This site, on a C2 domain-containing protein from Xenocypridinae, poses a problem of mixed chemistry. Its strands expose aliphatic and aromatic side chains among acidic, basic and neutral polar ones, so a binder must cover the greasy patches without stranding a charge. No binding is measured here: every structure and outcome is a computational prediction.

Target sequence: MAVFYDLRLMTLAVLMLVSQLDSASATVELRNLRGSKLSGDFGNKPDPYVLMYCNGQEKIARKKEATSNPDWTGQVFTFSSCKSGHKLRVEVWDEDPGKDDHMGTYQGNVGKGSSNPVKFSVGKGTVQFTYNVK

Starting antibody Fv: VH: QVQLQQSGPGLVKPSQTLSLTCAISGDSIKSRFLAWNWIRQSPSRGLEWLGRILYRGEWLNDYALSVKSRITINPDTSKNQFSLQLNSVTPEDTAVYYCARSNVLKLGAFDIWGQGTLVTVSS VL: DIQMTQSPSSLSASVGDRVTITCRASQTIYDELAWYQQKPGKAPKLLIYAASTLQSGVPSRFSGSGSGTDFTLTISSLQPEDFATYYCQQSDDYPTFGQGTKVEIK

Folding the sequences together gives this model.
């Protein structure tokens, strides 16, 4: 009884310690966000913007007007509580007067390490970015 | 017109649980671009964000590290409300508590606020 | 956490004056900066989001500028109803607020 009790207490303490460390130190930085060959439903040039989400934090890459090749590569999107195993969601939208159109969505589990490239289809075009986990 | 209406007791004893409710009218608690926040204000700490709840196909929470071990924010979809529970309060938790709507299309700015509730933690 | 430092902590001004309040972030927040006005006994009211975009219903005498770490709120011609406390807030990370700037009548 005492040996089993001590092992269980040690296991619980380690699990709580690991949980505390994970919560305190995670940061995801999303960089190099860009789109290629994006188009609206009728072949029109869109006004694309991108919504990003991880673990309660939301970011927006604000619209680029009338372009099939939007470029947000000069921005870094930081998610301070996002860590390996959380879901990263990236949605591409076309801003229109009255009603915005959804163009595509990426969702994946956050990986590990300093370079995680992502590329996904958005209609006949693509959106890509790279993130690191610090 | 969107409004946030707060309710809950204004006096809580040390070591007990602070409980507040925020009722939403004019919006759904499940709105795609919105999140529902608790913020408090005291002379010693100023304005302090405590946490939020939001729906994105599932319910998601995000809590300030300073209160993460003590805070719970829950939705009540049937009443279009959300709650704050803060456990094990001390006099340092005395503040005016606000609920607030944030909007990702406004870069997370708080564009609608409740009226505020003074909560005093005193024996 | 990203610390937000406002300057000045208080100022005295007359109706008609141009008022400038600054806010500095401890690291770049790009344009993820909002400004609020608060009157005694009331909740804060959003004035400006995305550093420079005026919230609907806010008078055009309010303007915001800046990016990165340094931001400014300007009231071009102070009105009697503008005597209040002003706060900046970042949303690049978990939201944090400046300590406030109280604008008082001279």
């Amino acid at each position: 009884m005492a040996v089993f009790y001590d092992l269980r207490l040690m296991t619980l303490a380690v699990l709580m310690l690991v949980s505390q460390l994970d919560s305190a130190s995670a940061t995801v930085e999303l960089r190099n966000l860009r789109g290629s060959k994006l188009s609206g439903d009728f072949g029109n040039k869109p006004d694309p913007y991108v919504l990003m989400y991880c673990n309660g934090q939301e970011k927006i890459a604000r619209k680029k007007e009338a372009t099939s090749n939007p470029d947000w590569t000069g921005q870094v999107f930081t998610f301070s509580s996002c860590k390996s195993g959380h879901k990263l969601r990236v949605e591409v939208w076309d801003e229109d007067p009255g009603k915005d159109d959804h163009m595509g969505t990426y969702q994946g589990n956050v990986g590990k390490g300093s370079s995680n490239p992502v590329k996904f289809s958005v209609g006949k075009g693509t959106v890509q970015f790279t993130y690191n986990v610090k | 017109q969107v409004q946030l209406q707060q309710s809950g007791p204004g006096l809580v004893k040390p070591s007990q649980t602070l409980s507040l409710t925020c009722a939403i009218s004019g919006d759904s608690i499940k709105s795609r671009f919105l999140a529902w926040n608790w913020i408090r204000q005291s002379p010693s700490r100023g304005l302090e964000w405590l946490g939020r709840i939001l729906y994105r196909g599932e319910w998601l929470n995000d809590y300030a590290l300073s209160v993460k071990s003590r805070i719970t924010i829950n939705p009540d979809t049937s009443k279009n409300q959300f709650s704050l529970q803060l456990n094990s309060v001390t006099p340092e938790d005395t503040a005016v508590y606000y609920c607030a709507r944030s909007n990702v299309l406004k870069l997370g700015a708080f564009d609608i606020w409740g009226q505020g509730t003074l909560v005093t933690v005193s024996s | 956490d990203i610390q937000m430092t406002q300057s000045p902590s208080s100022l005295s001004a007359s109706v008609g004056d141009r008022v400038t309040i600054t806010c500095r972030a401890s690291q770049t927040i790009y344009d993820e900066l909002a400004w609020y006005q608060q009157k005694p006994g009331k909740a804060p009211k959003l004035l400006i989001y995305a550093a420079s975009t005026l919230q609907s219903g806010v008078p055009s005498r309010f303007s915001g500028s800046g990016s990165g770490t340094d931001f400014t709120l300007t009231i071009s011609s102070l009105q009697p109803e503008d005597f209040a406390t002003y706060y900046c807030q970042q949303s690049d990370d978990y939201p944090t607020f400046g300590q406030g700037t109280k604008v008082e009548i001279k």

Residues are numbered sequentially along each chain, not by an antibody scheme. Those marked heavy or light belong to the binder.

Would you expect heavy L54→Y + heavy L105→M to loosen this binder's hold on the target? Yes, the predicted hold loosens greatly. Heavy L54 in CDR-H2 rests against target E58, and heavy L105 in CDR-H3 against target Y49. With a bulkier ring at one and a more flexible chain at the other, the antibody finds no reliable placement. Either mutation could be responsible, and both leucines stay.

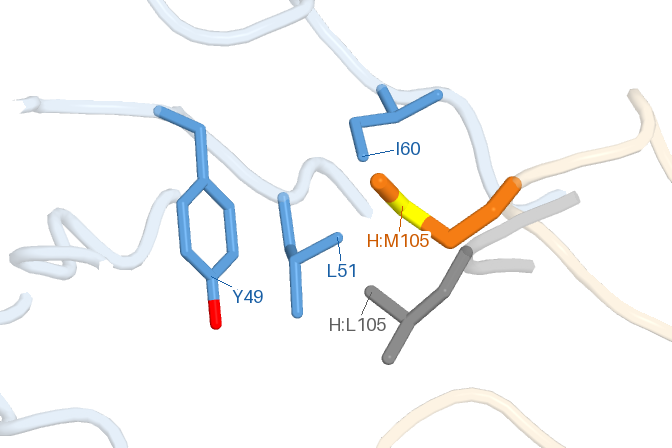
Heavy L105→M near target Y49, L51 and I60, with the old side chain gray, the new one orange and target residues blue. Here and below, any dashes link polar atoms that lie close in one sampled model; the text follows the consensus of the predictions, so the two can differ.

Does binding survive light S91→Q + light D93→I intact? No, it is predicted to weaken sharply. In CDR-L3, light S91 only grazes target K59, while light D93 hydrogen-bonds to target Q57 and S80. An isoleucine side chain cannot make those bonds, and glutamine needs more room than serine, but the new arrangement is too uncertain to show which matters. The pair is dropped.

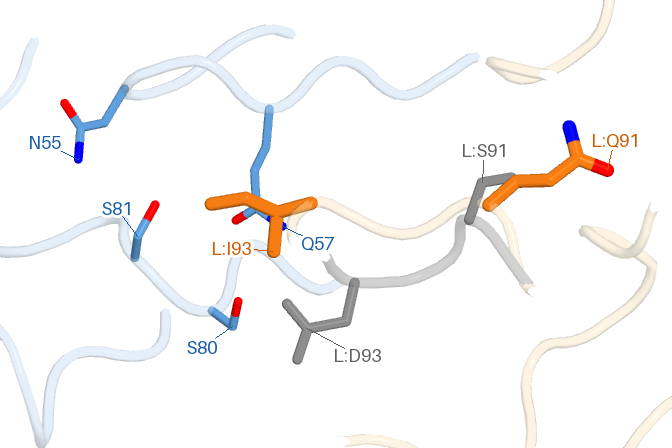
Light D93→I + light S91→Q laid onto the earlier pose, with target N55, Q57, S80 and S81.

Would heavy V104→H + light D93→S tighten or loosen the grip on the target? Loosen it, by a wide margin in the model. Heavy V104 in CDR-H3 lies against target L51 and E58, where a polar ring may fit poorly. Serine at light 93 can hydrogen-bond but lacks aspartate's reach and charge. No dependable complex emerges, so the starting design stands.

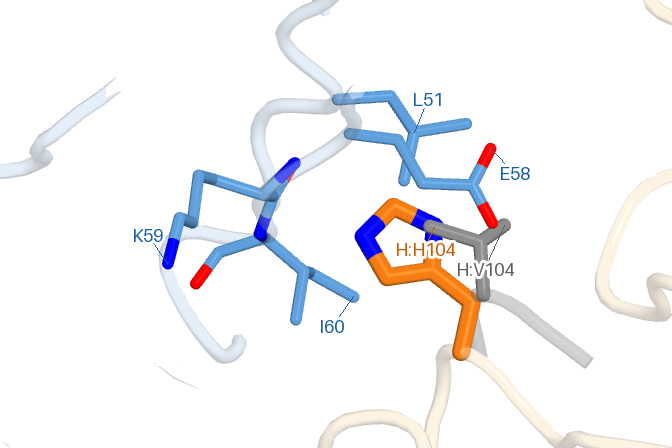
Heavy V104→H beside target L51, E58, K59 and I60.

Should heavy L60→I + light D93→L be expected to loosen the hold? Yes, the computed loss is large. Heavy L60 in CDR-H2 leans on target Y53, and isoleucine merely moves its branch point. Leucine at light 93 resembles aspartate in shape but offers target Q57 and S80 no polar partner. That seems the likelier cause, though the docking is too unsure to tell. Neither is kept.

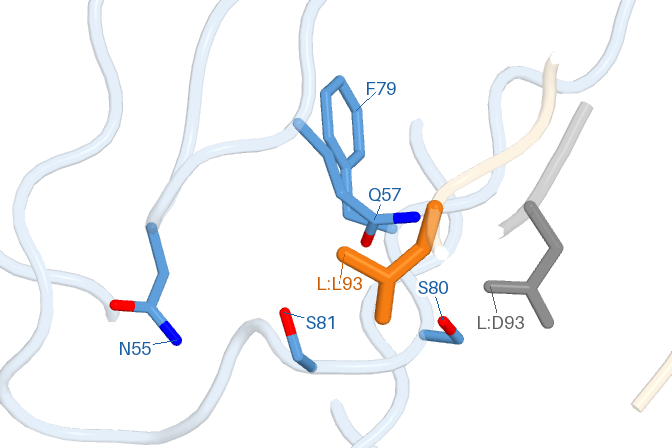
Light D93→L laid onto the earlier pose, with target Q57, F79, S80 and S81.

Does binding come through light T53→I + light D92→E intact? Yes, and its predicted strength improves. Light 53 in CDR-L2 only brushes target R62, before and after. Light 92 in CDR-L3 keeps both its backbone hydrogen bond and its salt bridge to target K59. Glutamate may reach the lysine more comfortably, but the unchanged contacts do not explain the gain. This becomes the best design so far.

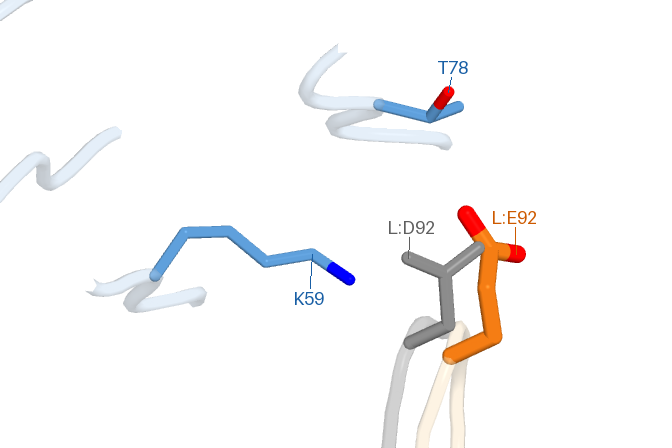
Light D92→E beside target K59 and T78.

Would heavy F33→Y + light Y30→R tighten or loosen the grip? Loosen it, the model predicts. In CDR-H1, heavy 33 trades packing on target L51 for packing on target Y49 and hydrogen bonds to target Y49 and D100. In CDR-L1, light 30 goes from skimming target V76 to placing a positive charge near target K59, which probably repels it. The antibody shifts, gaining contacts with target Y53 and I60 but losing others, including the salt bridge from light D31 to target R62. Both mutations are set aside.

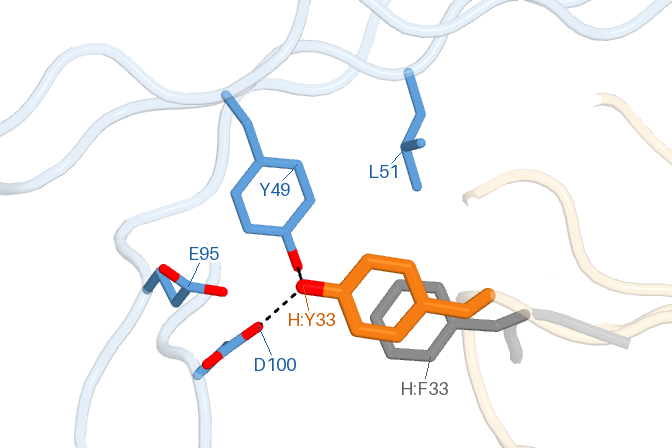
Heavy F33→Y among target Y49, L51, E95 and D100.

Would you expect heavy V104→N + light D93→H to loosen the hold? Yes, the modelled hold is far weaker, with no trustworthy binding position. Heavy V104 now sits against target L51, E58 and I60, a largely greasy setting that probably suits an amide poorly. Histidine removes the carboxylate that bonds to target Q57 and S80. The two effects cannot be separated, and the design from step five remains.

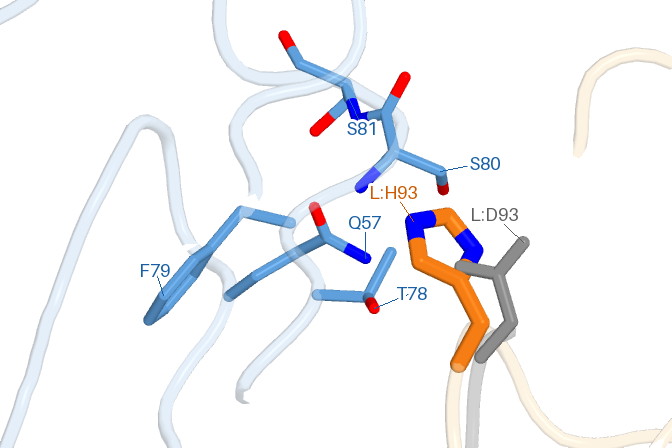
Light D93→H laid onto the earlier pose, with target Q57, T78, S80 and S81.

Does binding survive heavy V104→I intact? Yes, and it is computed to improve. Isoleucine keeps valine's packing on target L51, E58 and I60 and also reaches target K59. Elsewhere, light E32 gains a hydrogen bond to target Q75. One extra carbon apparently fills the space better while preserving the branched, nonpolar character. This lone mutation earns the credit and is carried forward.

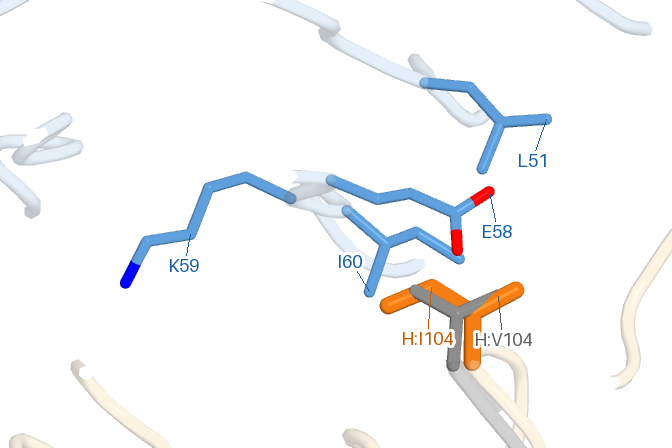
Heavy V104→I against target L51, E58, K59 and I60.

Would heavy N61→F + light Y30→P tighten or loosen the grip? The predicted grip loosens severely. Heavy N61 in CDR-H2 has only a glancing contact with target G56, but light Y30 by now packs on target Q75 and hydrogen-bonds to the backbone of target V76. Neither replacement holds a lasting contact, and the bond from light E32 to target Q75 goes too. Proline lacks tyrosine's ring and hydroxyl and may reshape the loop, though the phenylalanine could share the blame. Both are discarded.

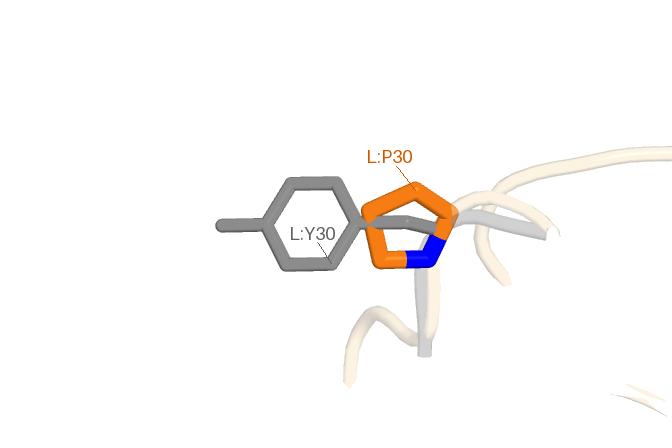
Light Y30→P with the old binder laid onto the new pose, and no target residue close enough to draw.

Would you expect light E32→Y + light S52→D to loosen the hold? No, they tighten it in the prediction. Tyrosine in CDR-L1 keeps glutamate's hydrogen bond to target Q75, packs on that residue, and also bonds to the backbone of target I60. Light 52 in CDR-L2, previously clear of the target, just reaches target R62. Heavy F33 and L105 pick up packing, while heavy I104 loses touch with target K59. The contacts point toward the tyrosine, but its share is not isolated. Both join the best design so far.

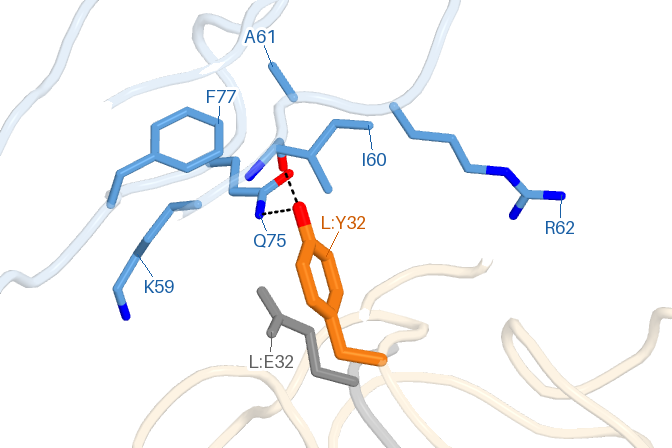
Light E32→Y among target K59, I60, R62 and Q75.

Is binding still intact after heavy R56→D + light E92→Y? No, predicted affinity falls steeply. Heavy R56 in CDR-H2 packs on and hydrogen-bonds to target Y53 and forms a salt bridge with target E58. Aspartate gives these up and pairs with target R89. Tyrosine at light 92 keeps the backbone bond to target K59 and adds packing and hydrogen bonds at target V76 and T78, but forfeits the salt bridge. The new contacts seem not to repay the two lost charge pairs, and neither mutation is retained.

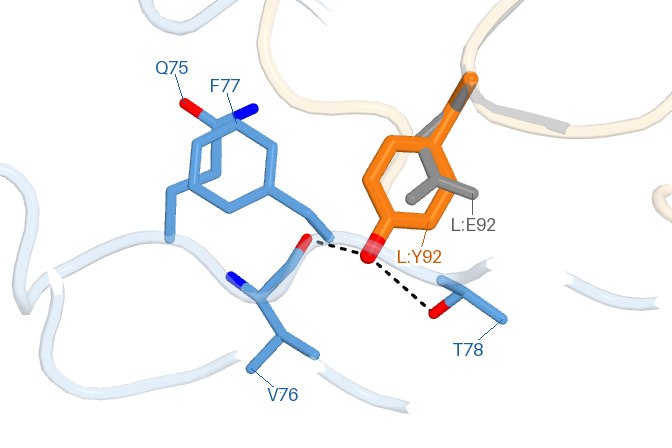
Light E92→Y with the old binder laid onto the new pose, near target Q75, V76 and T78.

Would light Y94→R tighten or loosen the grip? Tighten it, according to the model. The CDR-L3 tyrosine lies on target Q57 and hydrogen-bonds to target S81. Arginine gives up that packing but bonds to both target S80 and S81, and heavy R52 regains a bond to the backbone of target G56. A long side chain with several donors plausibly suits this serine-bearing loop. The mutation is kept.

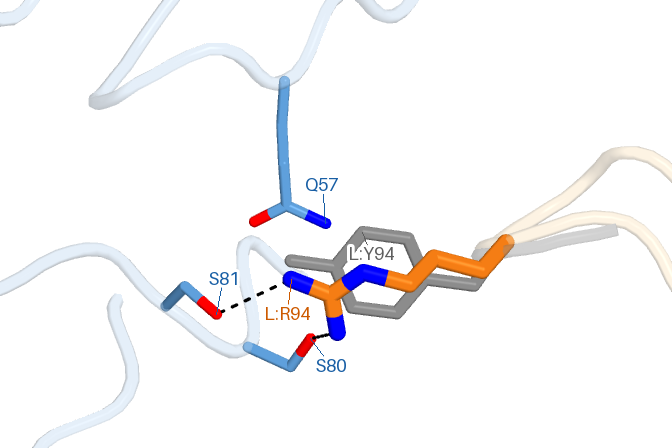
Light Y94→R beside target Q57, S80 and S81.

Should light Y32→W be expected to loosen the hold? Yes, the computed hold loosens markedly. Tryptophan packs on target K59 and I60 but loses tyrosine's hydrogen bonds to target Q75 and the I60 backbone. Light Y30 also loses its contacts, and light D93 a salt bridge it has formed with target K59. The larger ring, lacking a hydroxyl, seems to disturb its neighbours, so tyrosine stays.

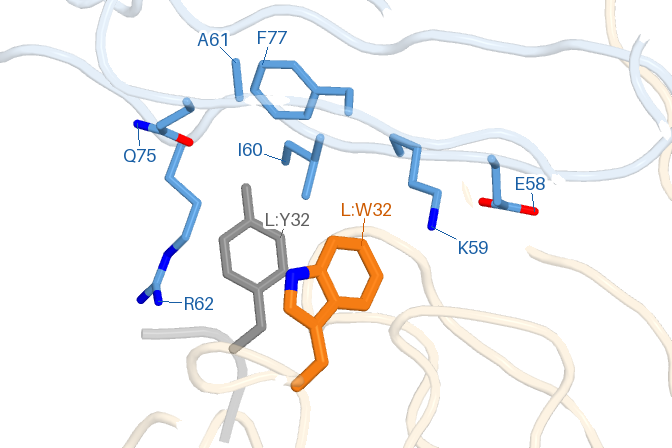
Light Y32→W among target K59, I60, R62 and Q75.

Does binding survive light D31→W + light A50→W intact? No, it weakens in the model. Light 31 in CDR-L1 exchanges its salt bridge with target R62 for faint contact with target R62 and Q75. Light 50 in CDR-L2, which had only skimmed target R62, now packs on it and on target I60. Meanwhile heavy L107 loses contact with target R62, and light D93 its salt bridge to target K59. Added bulk apparently cannot make up for these losses, and the pair is rejected.

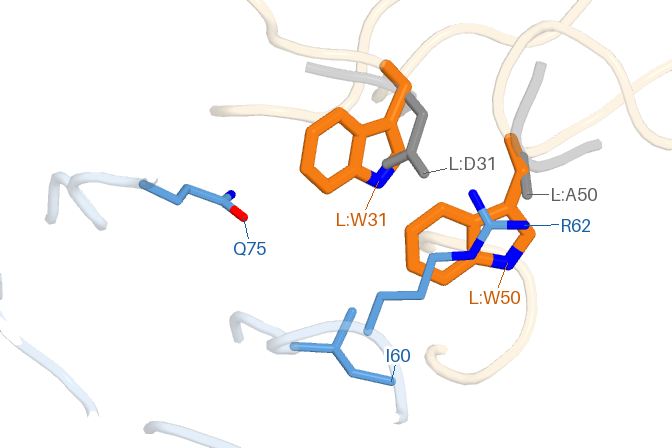
Light D31→W + light A50→W around target I60, R62 and Q75.

The best design overall comes from step twelve and carries heavy V104→I + light E32→Y + light S52→D + light T53→I + light D92→E + light Y94→R. It is predicted to bind far better than the starting antibody, with a confidently modelled interface.

Final sequence: VH: QVQLQQSGPGLVKPSQTLSLTCAISGDSIKSRFLAWNWIRQSPSRGLEWLGRILYRGEWLNDYALSVKSRITINPDTSKNQFSLQLNSVTPEDTAVYYCARSNILKLGAFDIWGQGTLVTVSS VL: DIQMTQSPSSLSASVGDRVTITCRASQTIYDYLAWYQQKPGKAPKLLIYAADILQSGVPSRFSGSGSGTDFTLTISSLQPEDFATYYCQQSEDRPTFGQGTKVEIK

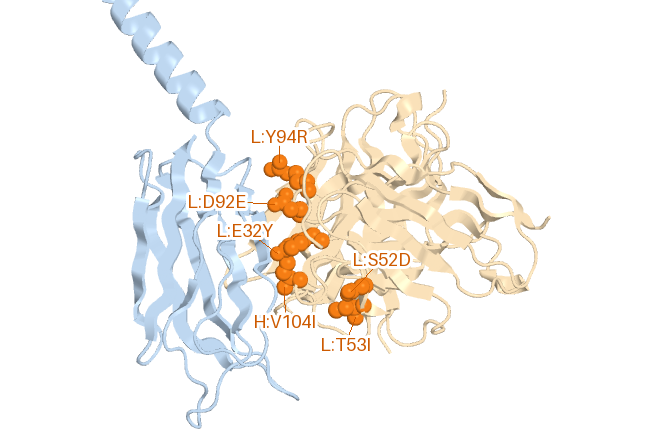
The whole final complex, target pale blue and binder pale orange, with side chains that differ from the start as orange spheres.

The predictions favor a heavy chain that covers the target's greasy patches: isoleucine at heavy 104 against target L51, E58 and I60, heavy F33 on target L51 and W93, and heavy L105 on target Y49. Arginines at heavy 32 and 56 pair with target E91 and E58.

From the light chain they favor polar partners: acids at light 92 and 93 for target K59 and at light 31 for target R62, tyrosines at light 30 and 32 for target Q75 and nearby backbone, and arginine at light 94 for target S80 and S81.

They disfavor tryptophan at light 32. On weaker evidence, because these mutations come only in pairs, they also argue against replacing light D93, making heavy 104 polar, putting a positive charge near target K59, and trading salt bridges for aromatic bulk.